The target is a hemerythrin-like domain-containing protein from Pseudomonadota.

Target sequence: MKNLIWTDNLNTGIDVIDNQHKRIVDYINKLYHVHNNNAGKVAMKDVIDELVDYTLTHFAFEEGMLDDYHYARLDEHKALHEQFAAQVRELRDRFDASESASVELNNLMVTWLFNHILHEDAKYVPVVPKSKH

Starting minibinder sequence: SEKKEKKEKLKRIRKILEKNGDNDKLKEALDFLDEVDPDDETQILYFIYYAKATIQAIGEKDPELAKKLEDLKKLLIELKKIVNKNQ

All structures and outcomes here come from computational predictions assessed at the binding interface, not from measurements.

With the starting design as the reference, how does predicted affinity respond to the binder mutations T to F at position 42, A to T at position 53 and A to N at position 57? All lie in helix 3. T42 rests on target S131, A53 nestles against target T57, A60 and F61, and A57 grazes target T57.

Predicted affinity falls sharply, so the reference stays. The variant cannot be placed reliably on the target. Larger side chains may crowd a close fit, but no single mutation can be blamed.

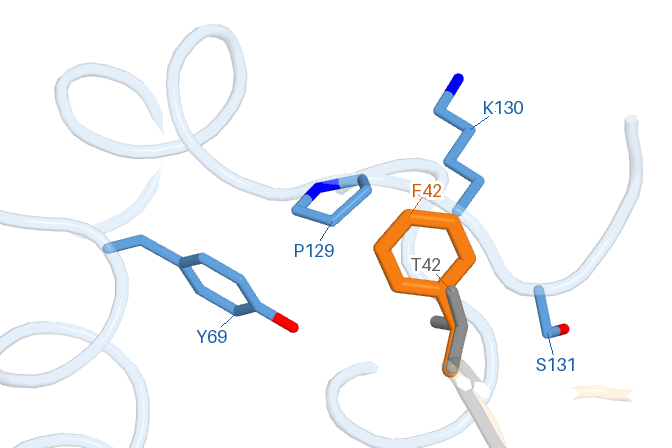
T to F at position 42, overlaid on the reference pose, with the old side chain gray, the new one orange and target Y69, P129, K130 and S131 blue. The close-ups each come from a single predicted structure, whose polar contacts are dashed; a bond that most other predictions lack is treated as absent in the text.

How should a variant with T to Y at position 42, E to L at position 60 and K to L at position 61 rank against the reference? T42 touches target S131, E60 forms a salt bridge with target R89, and K61 forms one with target D53 while lying near target R92.

It ranks far below the reference in predicted binding and is dropped. Its placement is uncertain, but leucine cannot form either salt bridge, which plausibly contributes.

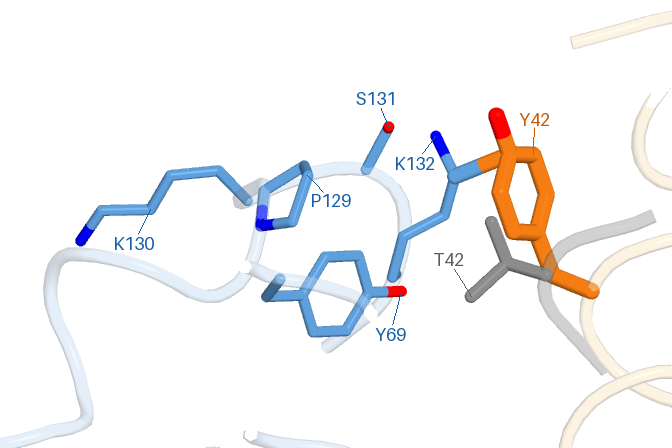
T to Y at position 42, beside target Y69, P129, S131 and K132.

Suppose we introduce E to Q at position 28, L to G at position 45 and E to K at position 60: what happens to binding? E28, in helix 2, pairs with target R23, L45 brushes target Y69, and E60 pairs with target R89.

Predicted binding decreases, and the reference stands. Q28 only skims target R23, Y27 and Y54, G45 has no lasting contact, and K60 sits near the like-charged target R89. Losing both salt bridges without gaining new partners is a likely cost, and glycine may also loosen helix 3.

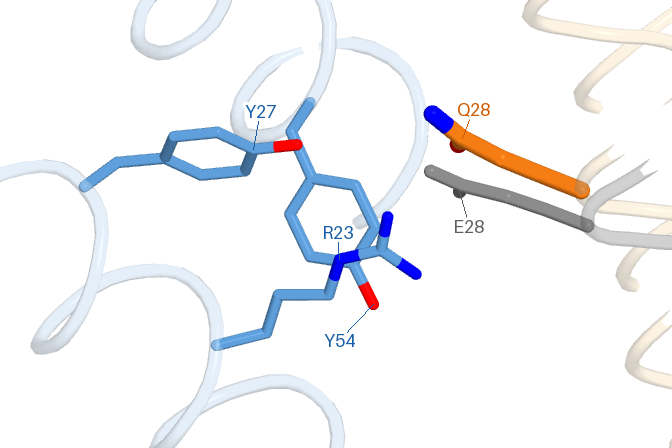
E to Q at position 28, with target R23, Y27 and Y54.

What change in predicted affinity results from Y to L at position 46, Y to V at position 49 and K to V at position 61? Y46 lies against target V16 and F61 and hydrogen-bonds to the backbone of target P129. Y49 covers target F61, G64, M65 and D68, hydrogen-bonding to the last, while K61 pairs with target D53.

Predicted affinity drops steeply, and the mutations are discarded. No dependable arrangement of the complex emerges. These shorter, nonpolar side chains cannot supply the hydrogen bonds or the salt bridge, which may account for the loss.

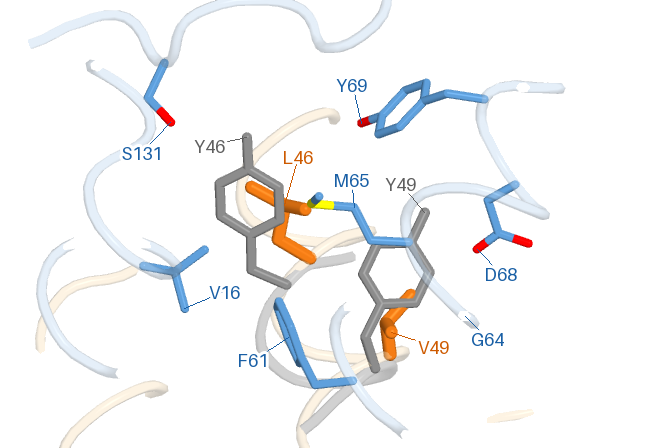
Y to L at position 46 and Y to V at position 49, with target V16, F61, G64, M65 and D68.

Where does a variant with F to M at position 32, Q to A at position 43 and Y to H at position 49 rank? F32, in helix 2, leans on target V16, Q43 grazes target S131, and Y49 spans the target patch from F61 to D68.

Its predicted binding is below that of the reference, which is kept. All three new residues retain their predecessors' partners, so those contacts do not explain the result. Elsewhere, binder T42 and Y46 gain contact with target P129 and S131 respectively, but binder A53 loses target T57 and binder K61 loses target D53, suggesting an unfavorable shift in seating.

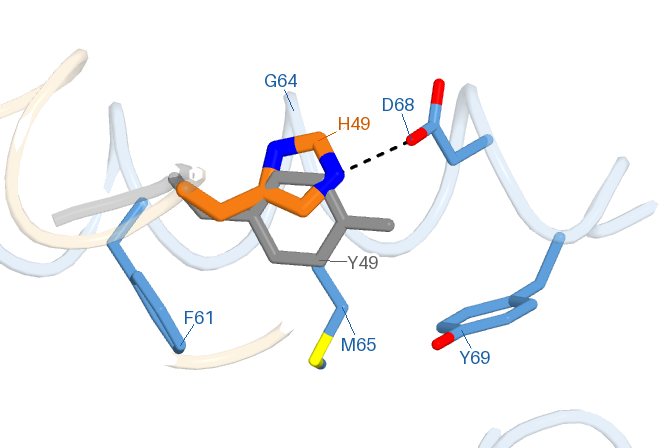
Y to H at position 49, facing target F61, G64, M65 and D68.

What happens to binding with Y to V at position 50, Q to S at position 56 and K to M at position 80? Y50 presses on target F61, Q56 just reaches target A60, and K80, in helix 4, forms a salt bridge with target D68.

Binding is predicted to decrease greatly, so nothing carries forward. The new contacts cannot be read with confidence. Valine offers target F61 less surface than a ring does, and methionine has no charge for target D68, so either could matter.

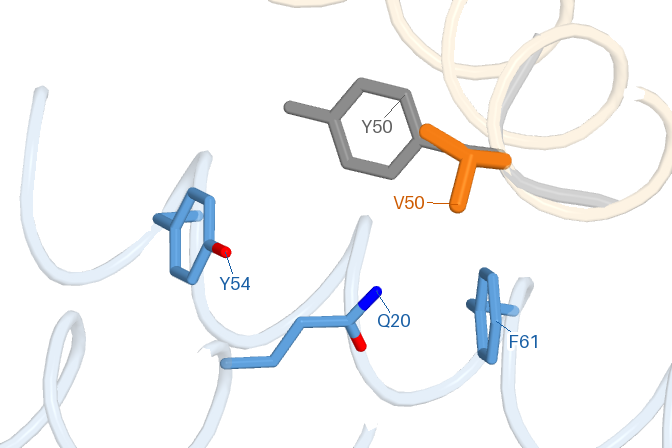
Y to V at position 50, overlaid on the reference pose, with target Q20, Y54 and F61.

How does predicted affinity change with Y to V at position 46, Y to I at position 50 and K to G at position 80? Both tyrosines meet target F61, Y46 also touches target V16 and P129, and K80 pairs with target D68.

Predicted affinity falls a long way, and the reference remains. The binder finds no convincing position. As in the previous step, the ring at position 50 and the charge at position 80 vanish together, and glycine and beta-branched residues may also weaken the helices.

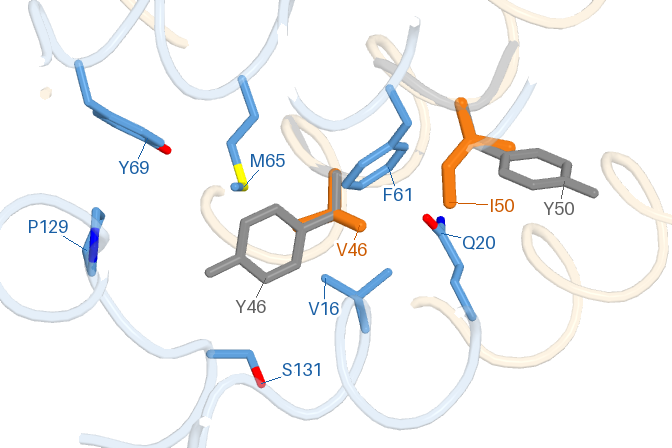
Y to V at position 46 and Y to I at position 50, overlaid on the reference pose, with target V16, Q20, F61 and P129.

How does a variant with L to W at position 45, Y to H at position 46 and K to Q at position 80 compare with the reference? L45 lightly touches target Y69, Y46 contacts target V16, F61 and P129, and K80 bridges to target D68.

It ranks far lower in predicted binding and is set aside. Without a trustworthy model of the complex, tryptophan's bulk and the missing lysine charge are only possible causes.

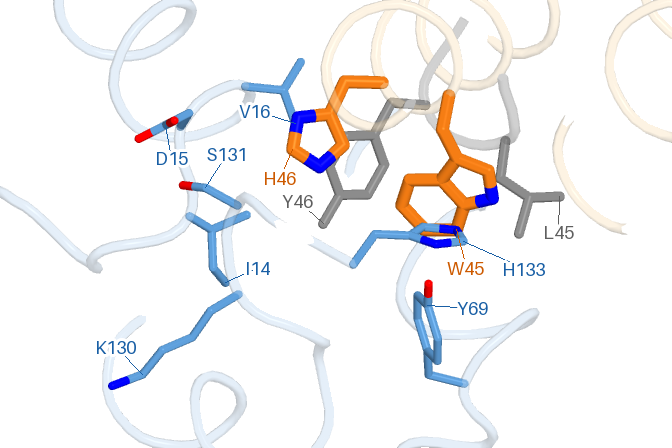
Y to H at position 46 and L to W at position 45, near target V16, Y69 and S131.

If the binder takes E to N at position 28, Y to A at position 46 and Y to F at position 49, what becomes of binding? E28 pairs with target R23, and both tyrosines touch target F61, with Y46 hydrogen-bonded to target P129 and Y49 to target D68.

Predicted binding decreases steeply, leaving the reference unchanged. The variant's position is unresolved. Phenylalanine lacks the hydroxyl that reaches target D68, asparagine lacks a charge and alanine offers little surface, so several losses may add up.

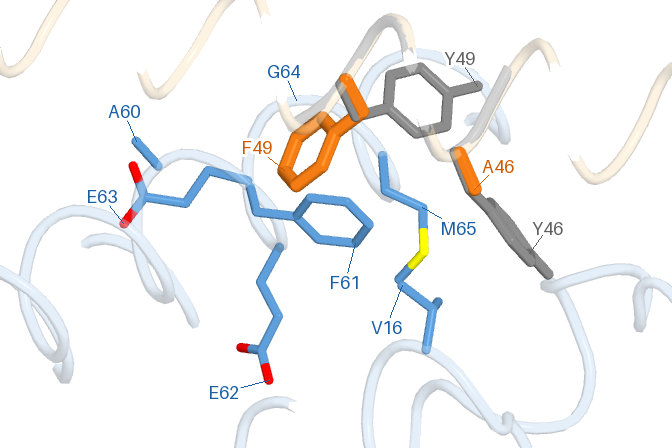
Y to F at position 49 and Y to A at position 46, overlaid on the reference pose, with target V16, F61, G64 and M65.

What is the effect on predicted affinity of E to D at position 28, F to M at position 32 and K to E at position 61? E28 pairs with target R23, F32 touches target V16, and K61 pairs with target D53 near target R92.

Predicted affinity falls heavily, and the variant is dropped. No reliable complex is modelled. One plausible cause is that E61 brings an acid toward target D53, outweighing any attraction to target R92.

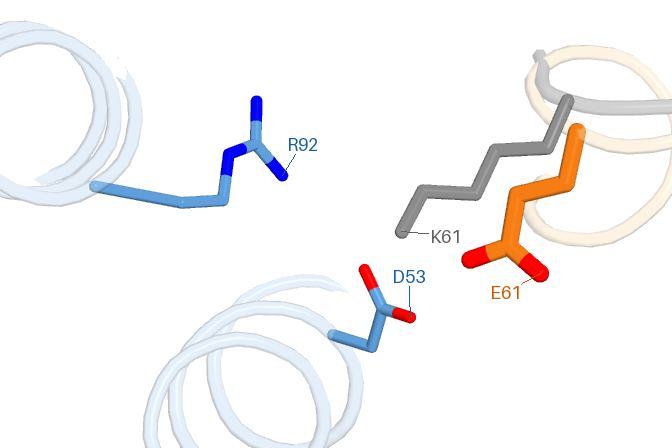
K to E at position 61, overlaid on the reference pose, with target D53 and R92.

Where should Y to F at position 46, Y to H at position 49 and Y to F at position 50 place the design? All three tyrosines meet target F61, with hydrogen bonds from Y46 to target P129 and from Y49 to target D68.

It lands far below the reference in predicted binding and is not kept. F46 contacts target V16, F61, M65 and V128 but loses the backbone hydrogen bond. H49 still hydrogen-bonds to target D68 without packing against it, and F50 stays on target F61. The missing hydroxyls may matter, though these modest changes hardly explain so large a drop.

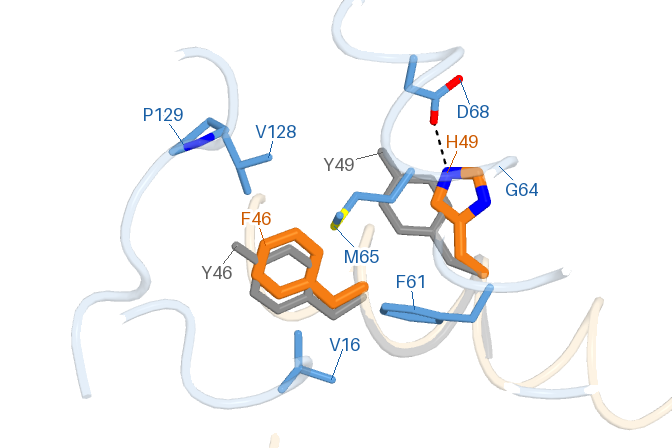
Y to F at position 46 and Y to H at position 49, with target V16, F61, M65, D68 and V128.

What happens to binding after E to K at position 28, F to Y at position 32 and Y to E at position 46? E28 bridges to target R23, F32 and Y46 share target V16, and Y46 also meets target F61 and P129.

Binding is expected to decrease greatly, so the reference holds. The docking is too uncertain to give contacts, but K28 probably turns attraction to target R23 into repulsion.

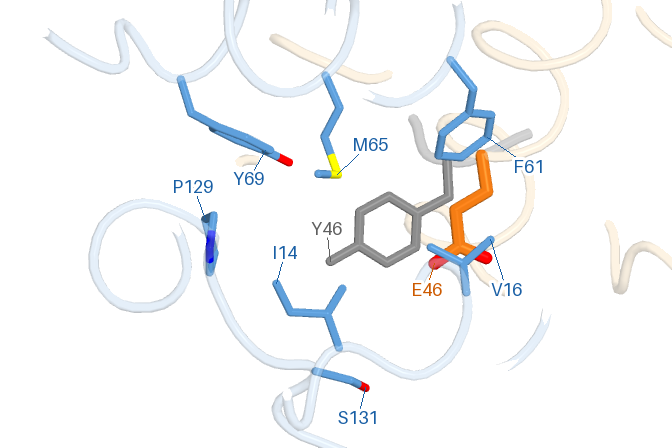
Y to E at position 46, among target V16, F61, M65 and P129.

How does predicted affinity move with T to L at position 42, Q to M at position 43 and Y to L at position 50? T42 rests on target S131, which Q43 only brushes, and Y50 lies against target F61.

Predicted affinity falls sharply, and the reference is retained. L42 touches target P129, M43 has no stable partner, L50 still meets target F61, and binder Y46 gains target S131. Leucine may be a poor substitute for tyrosine's ring and hydroxyl, although the contacts leave the size of the loss unexplained.

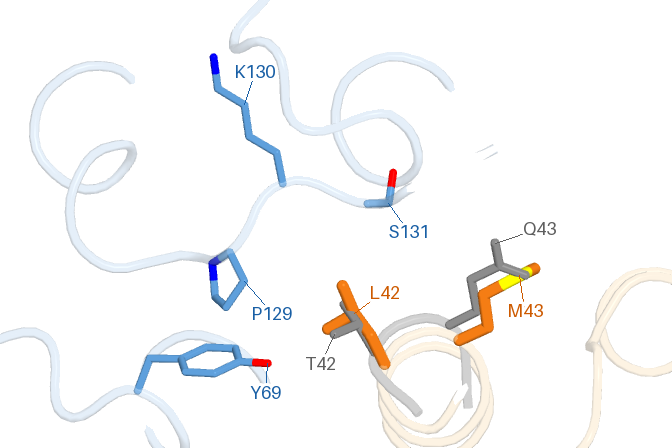
T to L at position 42 and Q to M at position 43, beside target Y69, P129, K130 and S131.

How should a variant with D to I at position 24, Y to D at position 46 and E to R at position 60 rank? D24, in helix 2, has no lasting target contact, Y46 meets target V16, F61 and P129, and E60 pairs with target R89.

It ranks above the reference in predicted binding and replaces it, carrying all three mutations forward. I24 remains without a partner. D46 keeps target V16 and F61 and trades the backbone hydrogen bond for a salt bridge with target K132. R60 forms a salt bridge with target D53, hydrogen-bonds to its backbone and to target T57, and lies along target L56.

Meanwhile, binder T42 moves from target S131 to K132, binder A53 loses target F61, and binder K61 gives up target D53. Arginine's branched, charged tip may reach partners that lysine at position 60 does not, though this step cannot separate its contribution from the others.

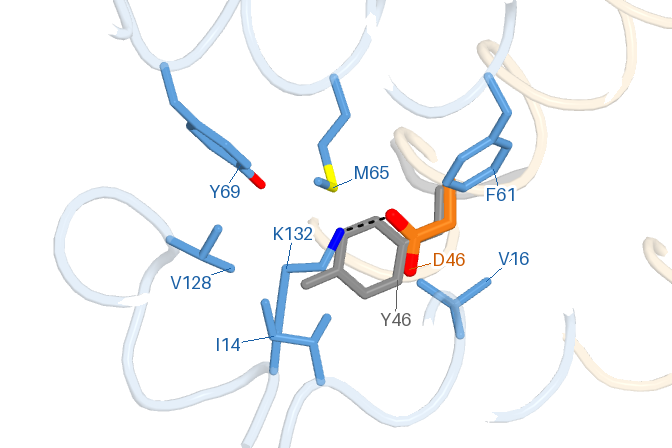
Y to D at position 46, with target V16, F61, M65 and K132.

Suppose this reference receives K to A at position 4, E to D at position 28 and Y to N at position 49: what happens to binding? K4, in helix 1, has no regular target partner, E28 pairs with target R23, and Y49 covers target F61, G64, M65 and D68.

Predicted binding increases, and this variant becomes the reference. A4 makes no lasting contact, D28 preserves the salt bridge, and N49 touches target F61 and G64 while keeping the hydrogen bond to target D68. Binder Y50 gains a hydrogen bond to target R23, and binder K61 a salt bridge with target D49. The shorter side chains may together let the binder settle into these added contacts.

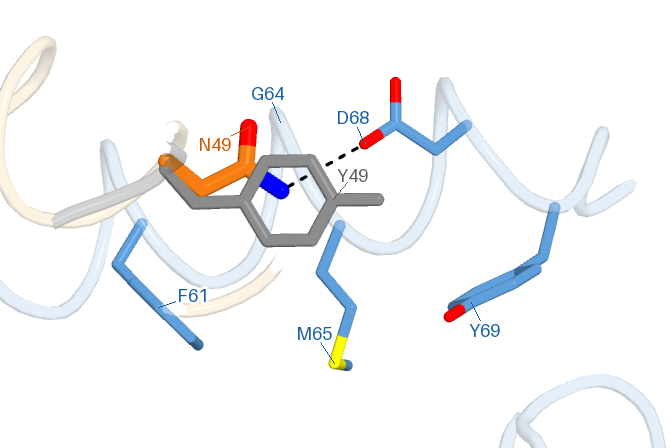
Y to N at position 49, facing target F61, G64, M65 and D68.

What change in predicted affinity follows T to V at position 42, Q to S at position 43 and N to H at position 49? T42 now grazes target Y69, Q43 has no stable partner, and N49 meets target F61, G64 and D68.

Predicted affinity falls, so the reference stays. V42 rests on target S131, which S43 brushes, and H49 keeps the hydrogen bond while adding packing against target M65 and D68. These extra contacts do not explain the decline. Every variant with H49 fares worse, though always alongside other mutations.

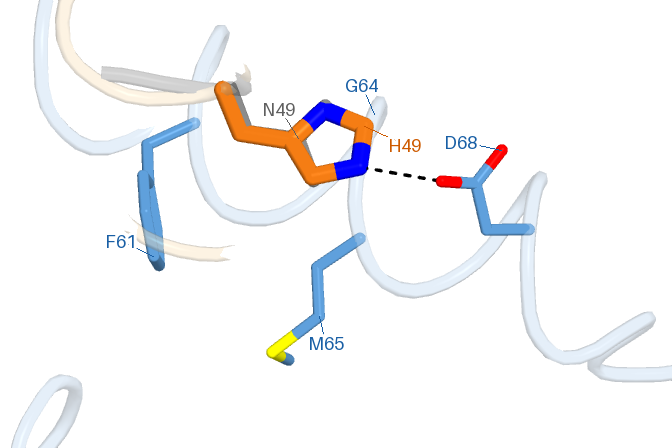
N to H at position 49, with target F61, G64, M65 and D68.

The best design overall carries A4, I24, D28, D46, N49 and R60. It ranks far above the start in predicted binding, and its interface is modelled with confidence.

Final sequence: SEKAEKKEKLKRIRKILEKNGDNIKLKDALDFLDEVDPDDETQILDFINYAKATIQAIGRKDPELAKKLEDLKKLLIELKKIVNKNQ

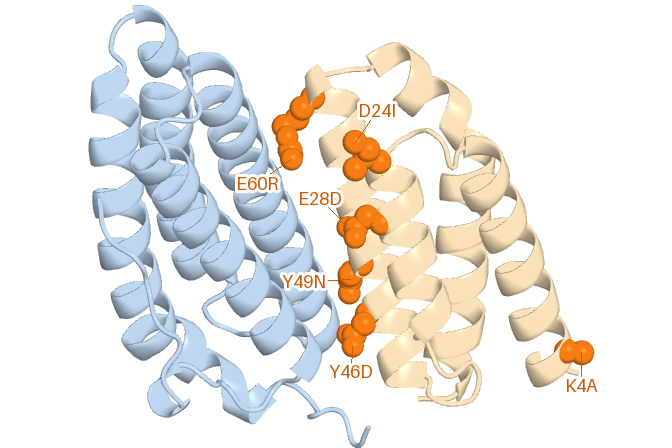
The whole final complex, with the target pale blue, the binder pale orange and side chains that differ from the start as orange spheres.

The predictions favor a binder that surrounds target F61 from helix 3, using aspartate at position 46, asparagine at 49 to hydrogen-bond with target D68, and tyrosine at 50, which also reaches target Y54 and R23. A small alanine at binder position 53 fits against target T57 and A60, and phenylalanine at 32 covers target V16. Around this center they favor complementary charges: an acid at 28 for target R23, lysine at 25 and arginine at 60 for target D53 (despite nearby target R89), and lysines at 61 and 80 for target D49 and D68 respectively. The salt bridge to target K132 does not persist in the final model.

Because the mutations come in groups, the cautions are inferences. The predictions disfavor removing salt bridges without replacement, reversing the charge at binder position 28 or 61, replacing Y50, and placing histidine at 49. At positions 46 and 49, they favor short polar side chains over the hydrophobic replacements tried.